Biochemist: The target is an ATP synthase F1 delta/epsilon subunit N-terminal domain-containing protein from unclassified Candidatus Absconditabacteria: MLLRIVSIEGELYSGRVRKVSFPTPEGIVGVLPGHINLMTLLSPGKIAYLPESGELTSLEEFMEKSKKIDIKGGLALIEDNVVTITAE

The starting minibinder is: QHYSFEEYLEKAVKFLKRYYKKHGKSGLKVIREILESMAEANPEFFLRLFAALGGDPEIRQVFIEIFEKFEKEGKLSEEFKELFKKALQ

The predicted pose of the binder on its target:
């Protein structure tokens, strides 16, 4: 699954990931390969993502090993295994 | 649901305008990637974004290139093609 995170300052991340999660007004959304298409606003909170390497073994390991970005808002788009995030 | 679409559009336009203002021509690759992904998700979104952003000659060209790509890939209805060509006038 491909992840692109962009801020006004420039590109924060671009690469393959096993999982990404982000905060929305309806709660935290977790995205794995094969997720349905989605367009949503982002709430304040953390984007968490795990670069693609080795196996994903547990939710606890994801929370421990994932990279985090603090955001105040933004947009998310999921389309054909591509996740695009604009972060504020 | 309908409110979310309009709010999403408003924020997308604001982000893209600010991004272009800060980065100029060097930001067009990123802008294109974002616009292309949004257009694949919802073709109506493409037309709305064009109405808001297509006044700038550099951004306008990006929209034309995306349209030509999708047309070549057979992704566009005849109605959509007519609407976009009319918007170019």

Where do they meet?

Structural biologist: Mainly, the binder's first two helices cover target strands bearing Val6, Met39, Leu41, Leu75, Leu77 and Thr86, plus the loop at Ile8. Charged target residues nearby include Arg4, Glu9, Glu79 and Glu88. All structures and outcomes here are predictions, with no measured affinities behind them.

Biochemist: In E7A/R18Y/I34L/A41S, the old residues touch target Leu41, Ile8, Thr84/Thr86 (faintly) and Glu79, respectively. Does the variant bind more or less avidly?

Structural biologist: Far less, the prediction says. No reliable pose emerges, so the cause is unclear.

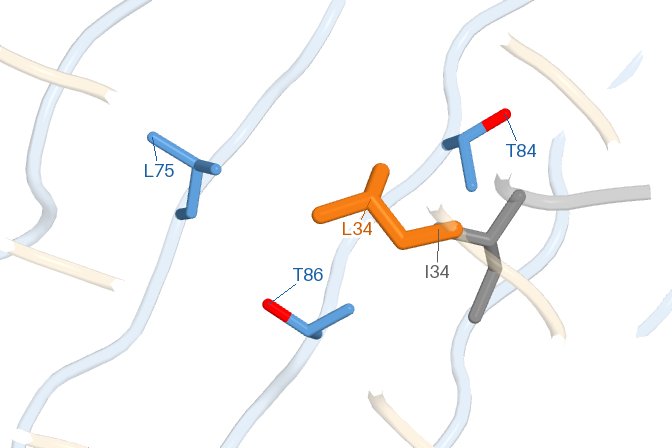
I34L near target Leu75, Thr84 and Thr86, with old side chains gray, new ones orange and target residues blue. These views use one predicted model apiece and draw its polar contacts as dashes; a bond that most other predictions lack is treated as absent in the text.

Biochemist: Glu33 pairs with target Arg4, and Ser37 grazes target Leu77. Could E33L/S37P cost some grip?

Structural biologist: Yes, the predicted grip loosens drastically, with no dependable pose. Leucine cannot form the salt bridge, and proline probably disrupts the second helix.

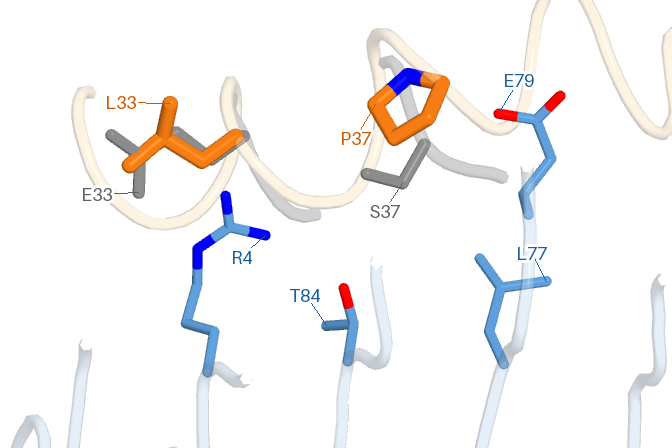
E33L/S37P near target Arg4, Leu77 and Glu79.

Biochemist: K11M/E33A/M38F/F45Y changes residues touching target Leu41/Leu75, Arg4, Leu77 and Met39, respectively. Does it qualify as an improvement?

Structural biologist: It doesn't; computed binding plummets and placement is uncertain. Losing the salt bridge or crowding the interface could contribute.

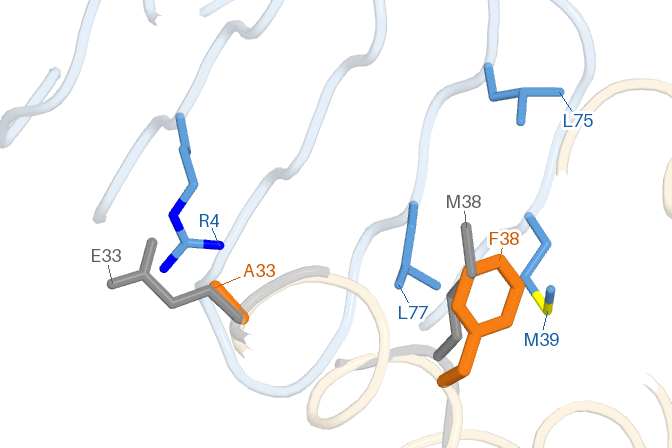
E33A/M38F near target Arg4, Met39 and Leu77.

Biochemist: Arg18 and Tyr19 flank target Ile8, while Met38 and Phe45 cover target Leu77 and Met39. Which way would R18M/Y19R/M38L/F45Y move binding?

Structural biologist: Steeply downward, in a model too uncertain to show contacts. Arginine may be a poor substitute for a ring against hydrophobic side chains.

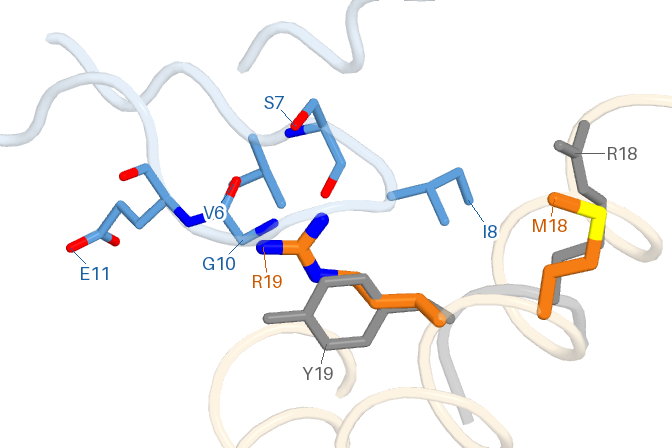
Y19R/R18M near target Val6 and Ile8.

Biochemist: E7L/R18M/I34V/E40D alters contacts with target Leu41, Ile8, Thr84/Thr86 and Glu79. More avid or less?

Structural biologist: Less, by prediction. Leu7 and Met18 keep their partners, but Tyr19 loses target Val6. Asp40 sits near both Glu79 and Asp80 on the target, suggesting repulsion.

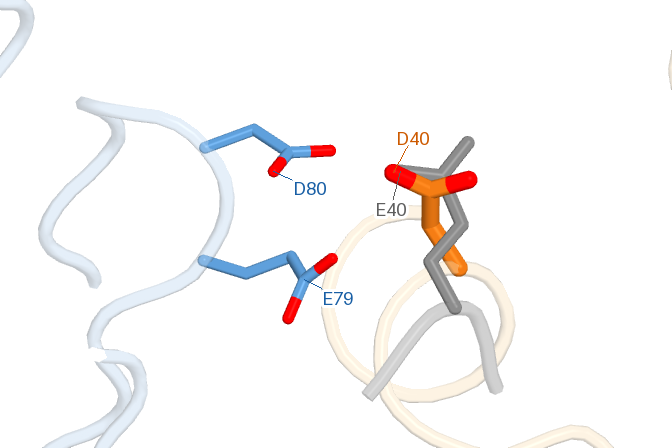
E40D near target Glu79 and Asp80.

Biochemist: Tyr19 rests on target Val6 and Ile8, and Ala41 on target Glu79. Could Y19F/A41V loosen the grip?

Structural biologist: No, the modelled grip stays about the same. Phe19 keeps both partners, so the hydroxyl looks dispensable. Val41 adds target Met39 and Leu77 without evident benefit. The starting design stays.

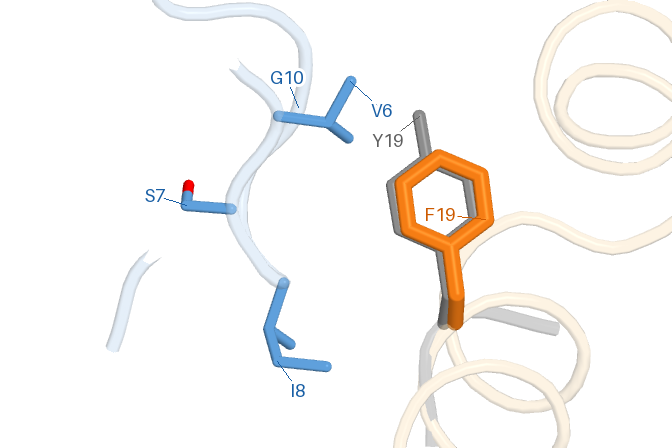
Y19F near target Val6 and Ile8.

Biochemist: Phe15 nestles among target Val6, Ser7, Ile8 and Thr86, and Ala41 meets target Glu79. Is F15Y/A41T worth a place in my budget?

Structural biologist: No, expected binding falls sharply, without a trustworthy pose. Both swaps add hydroxyls, which can be costly to bury without partners.

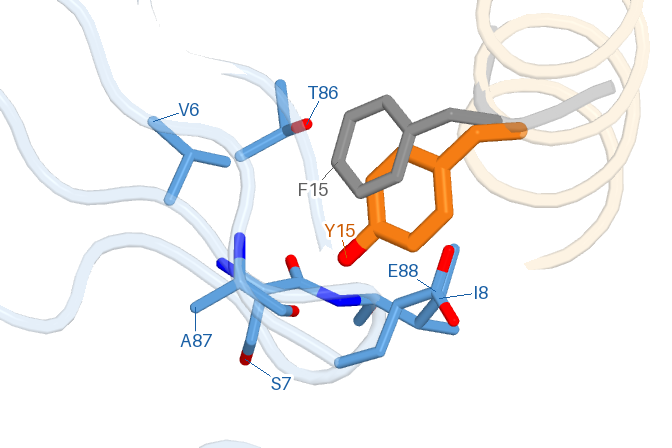
F15Y near target Val6, Ile8 and Thr86.

Biochemist: Lys11 lies on target Leu41 and Leu75, and Ala12 brushes that same Leu75. Where would K11L/A12K take binding?

Structural biologist: Far downward, in a different predicted pose. Leu11 moves to target Val6, Thr84 and Thr86, while Lys12 pairs with target Glu88. The long lysine may not fit the original arrangement.

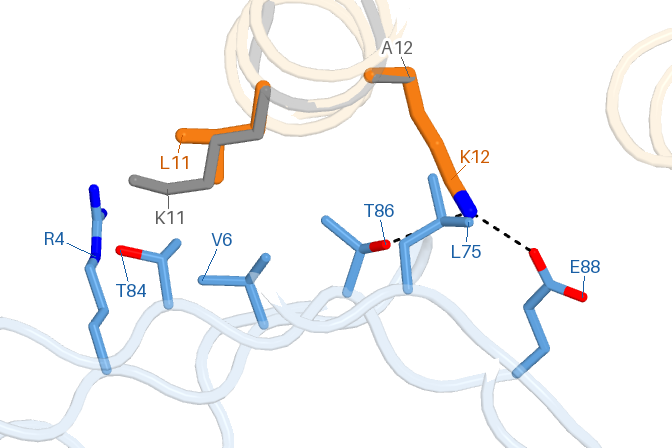
K11L/A12K near target Val6, Thr86 and Glu88.

Biochemist: Tyr8 spreads over target Met39, Leu41 and Leu75, hydrogen-bonding to target Ala76's backbone. Glu7, His23 and Glu33 meet target Leu41, Ile8 and Arg4. Is E7R/Y8A/H23N/E33L more or less avid?

Structural biologist: Much less, according to the model, which finds no convincing pose. Several polar contacts are disturbed together, so blame cannot be assigned.

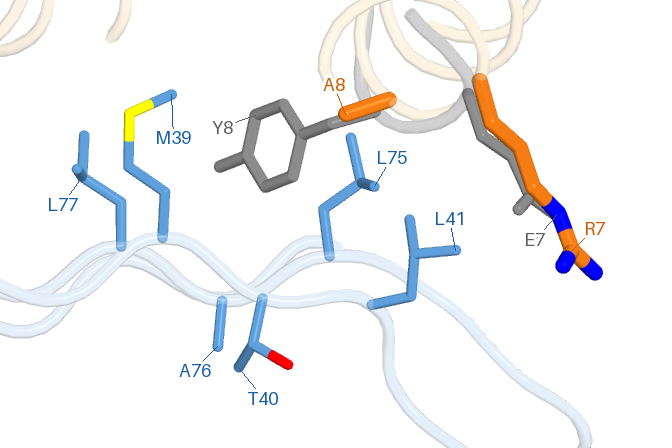
Y8A/E7R near target Met39, Leu41 and Leu75.

Biochemist: Could Y8A/A41V cost grip, changing that same tyrosine and the alanine against target Glu79?

Structural biologist: No, the predicted grip tightens, making this the best design so far. Ala8 only grazes the target, but Val41 and Tyr3 reach target Met39, Ile34 settles on target Thr86, and Lys11 pairs with target Glu88. Removing the ring may let the helices seat better, though neither swap is tested alone.

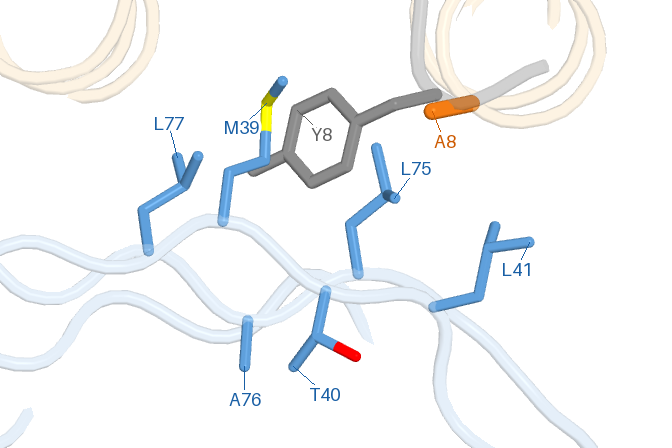
Y8A near target Met39, Leu41 and Leu75.

Biochemist: Now Glu7 and Lys11 touch target Leu41, Lys11 also pairs with target Glu88, Ile34 covers target Thr86, and Glu40 faces target Glu79 and Asp80. Does adding E7K/K11V/I34L/E40A qualify as progress?

Structural biologist: It qualifies; computed binding rises, and all four carry forward. Lys7 and Leu34 keep their partners, Val11 covers target Leu41 and Gly74, and Arg18 takes over the salt bridge. Ala40 presumably relieves repulsion. Together these apparently outweigh Ser37's lost hydrogen bonds to target Glu79 and Thr84.

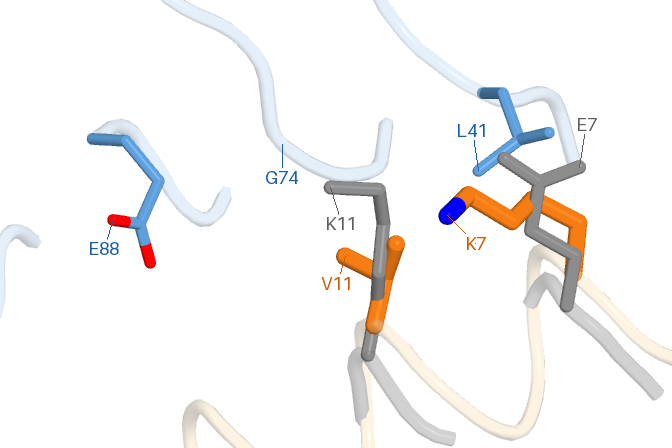
K11V/E7K near target Leu41, Gly74 and Glu88.

Biochemist: Phe15 and Val30 share target Val6. If the best design so far acquires F15I/V30I, which way does binding move?

Structural biologist: Sharply downward, the model suggests. Ile30 keeps its partner, but Ile15 touches only target Thr86 and Glu88, and Arg18 loses target Ile8 and its salt bridge. The ring probably anchors this stretch of helix.

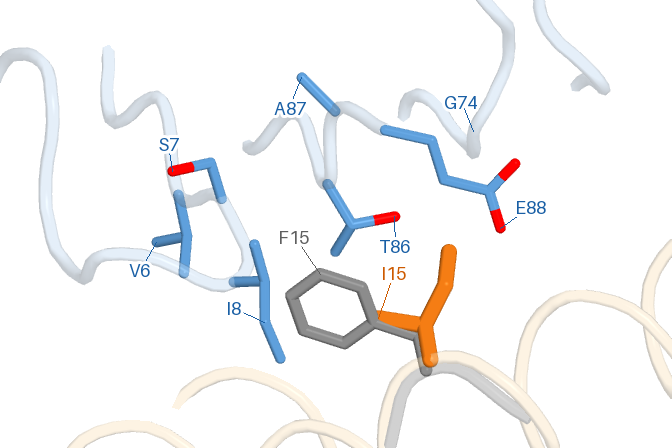
F15I near target Val6, Ile8, Thr86 and Glu88.

Biochemist: Arg18 and Lys22 pair with target Glu88 and Glu9, while Lys7 and Ala40 touch target Leu41 and Glu79. More or less avid after K7E/R18H/K22S/A40L?

Structural biologist: Less avid, as modelled. Both salt bridges vanish, and new contacts from Tyr3 and Asn42 to target Met39 apparently cannot compensate.

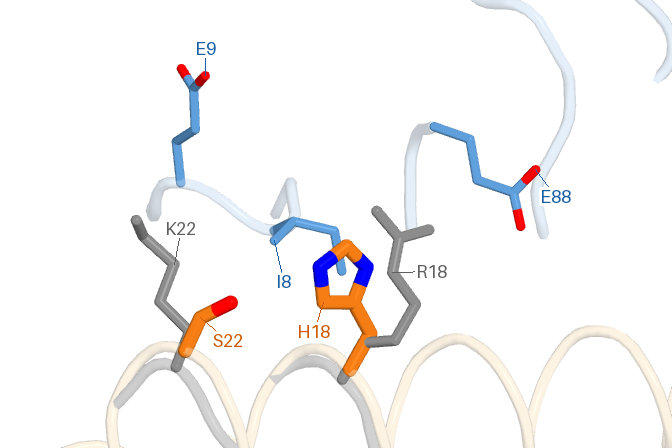
K22S/R18H near target Ile8, Glu9 and Glu88.

Biochemist: Could S4D/R18Q/V41K/N42H cost grip? Arg18 holds target Ile8 and Glu88, Val41 covers target Leu38, Met39 and Glu79, and Ser4 and Asn42 barely reach the target.

Structural biologist: Yes, the computed grip loosens. Lys41 pairs with target Asp80 and His42 hydrogen-bonds to target Glu79, but Arg18's bridge goes and Met38 leaves target Leu77. The new polar contacts seem a poor trade.

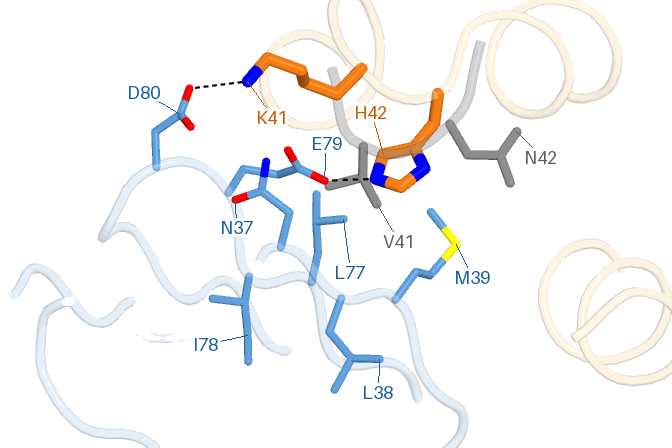
V41K/N42H near target Met39, Glu79 and Asp80.

Biochemist: F15L/Y19M/H23N/F45M replaces three rings around target Ile8 and one on target Met39. Does it earn a place?

Structural biologist: No, predicted binding drops steeply. Asn23 keeps the backbone hydrogen bond and Met45 its partner, but Leu15 and Met19 lose target Val6, and Leu15 also leaves target Ile8. Aliphatic chains seem unable to fill in for those two rings.

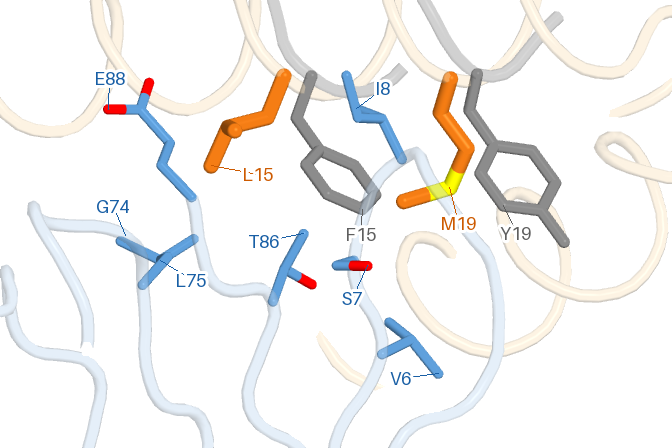
F15L/Y19M near target Val6, Ile8 and Thr86.

Biochemist: Where would F15H/K22E/E33Y/L34V send binding? The old residues engage target Val6/Ile8, Glu9, Arg4 and Thr86.

Structural biologist: Far downward in the prediction, with no credible pose. Plausible causes include a polar ring on a hydrophobic patch and two forfeited salt bridges.

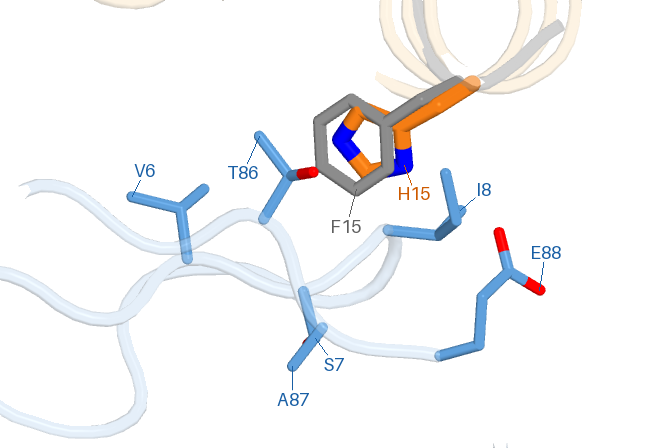
F15H near target Val6, Ile8 and Thr86.

Biochemist: Lys7 and Ala8 touch target Leu41, Glu33 target Arg4, and Phe45 target Met39. Is K7P/A8R/E33K/F45L more or less avid?

Structural biologist: It is predicted to be far less avid. The pose shifts, Phe15 slides from target Val6 toward target Leu41, and Lys33 has no salt bridge. Proline and bulky arginine may unseat the first helix.

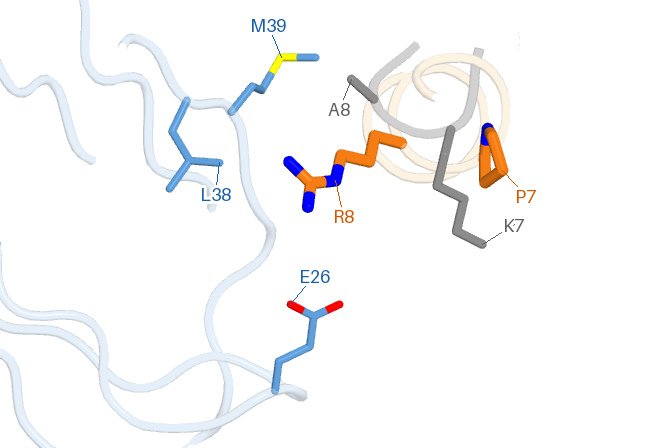
A8R/K7P near target Leu38 and Met39.

Biochemist: Val30 touches target Val6, Ser37 skims target Leu77 and Thr84, and Lys21 and Phe80 make no lasting contact. Could K21E/V30T/S37V/F80V cost grip?

Structural biologist: No, the modelled grip tightens, and these swaps stay. Val37 rests on target Leu77 and Val11 gains target Leu75, while Thr30's contact is faint. Extra hydrophobic packing may help; contacts reveal nothing about the other two swaps.

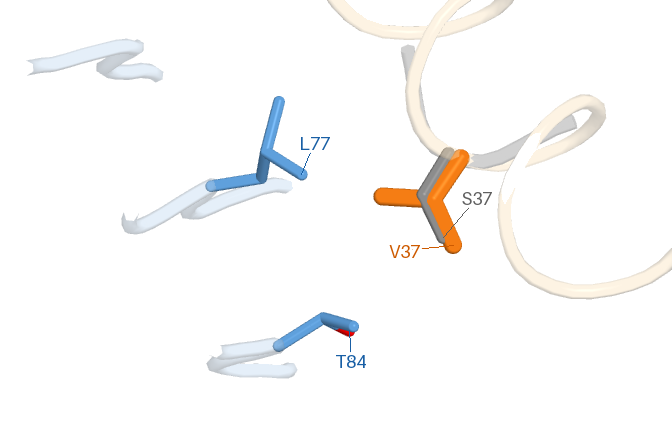
S37V near target Leu77 and Thr84.

Biochemist: Which design is best overall?

Structural biologist: That last variant, combining Y8A/A41V, E7K/K11V/I34L/E40A and K21E/V30T/S37V/F80V. It has a confidently modelled interface and far better predicted binding than the start: QHYSFEKALEVAVKFLKRYYEKHGKSGLKTIRELLEVMAAVNPEFFLRLFAALGGDPEIRQVFIEIFEKFEKEGKLSEEVKELFKKALQ

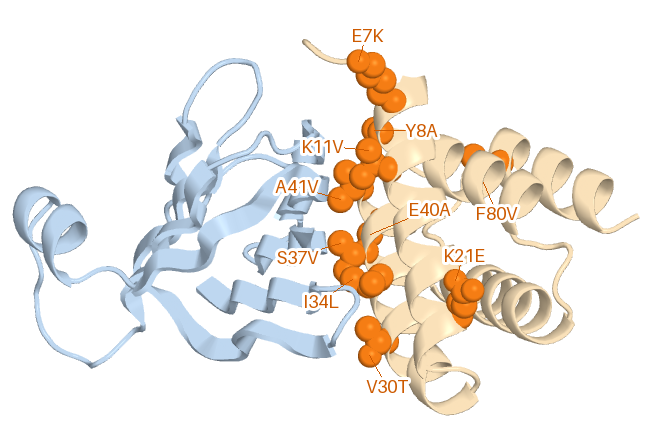
The final complex, with the target pale blue, the binder pale orange and changed side chains as orange spheres.

Biochemist: So what does this target want?

Structural biologist: The predictions favor Phe15 and an aromatic residue at binder position 19 against target Val6 and Ile8, with His23 bonding to that loop's backbone. They favor a small Ala8 and hydrophobic packing: Val11 on target Leu41 and Leu75, Leu34 on target Thr86, Val37 and Met38 on target Leu77, and Phe45 on target Met39. Uncharged Ala40 and Val41 suit target Glu79, while Lys22 and Glu33 complement target Glu9 and Arg4.

They argue against replacing Phe15 or Arg18, dropping those salt bridges, putting acids beside target Glu79, or placing prolines in the contact helices. Since the swaps always come in groups, each preference remains an inference.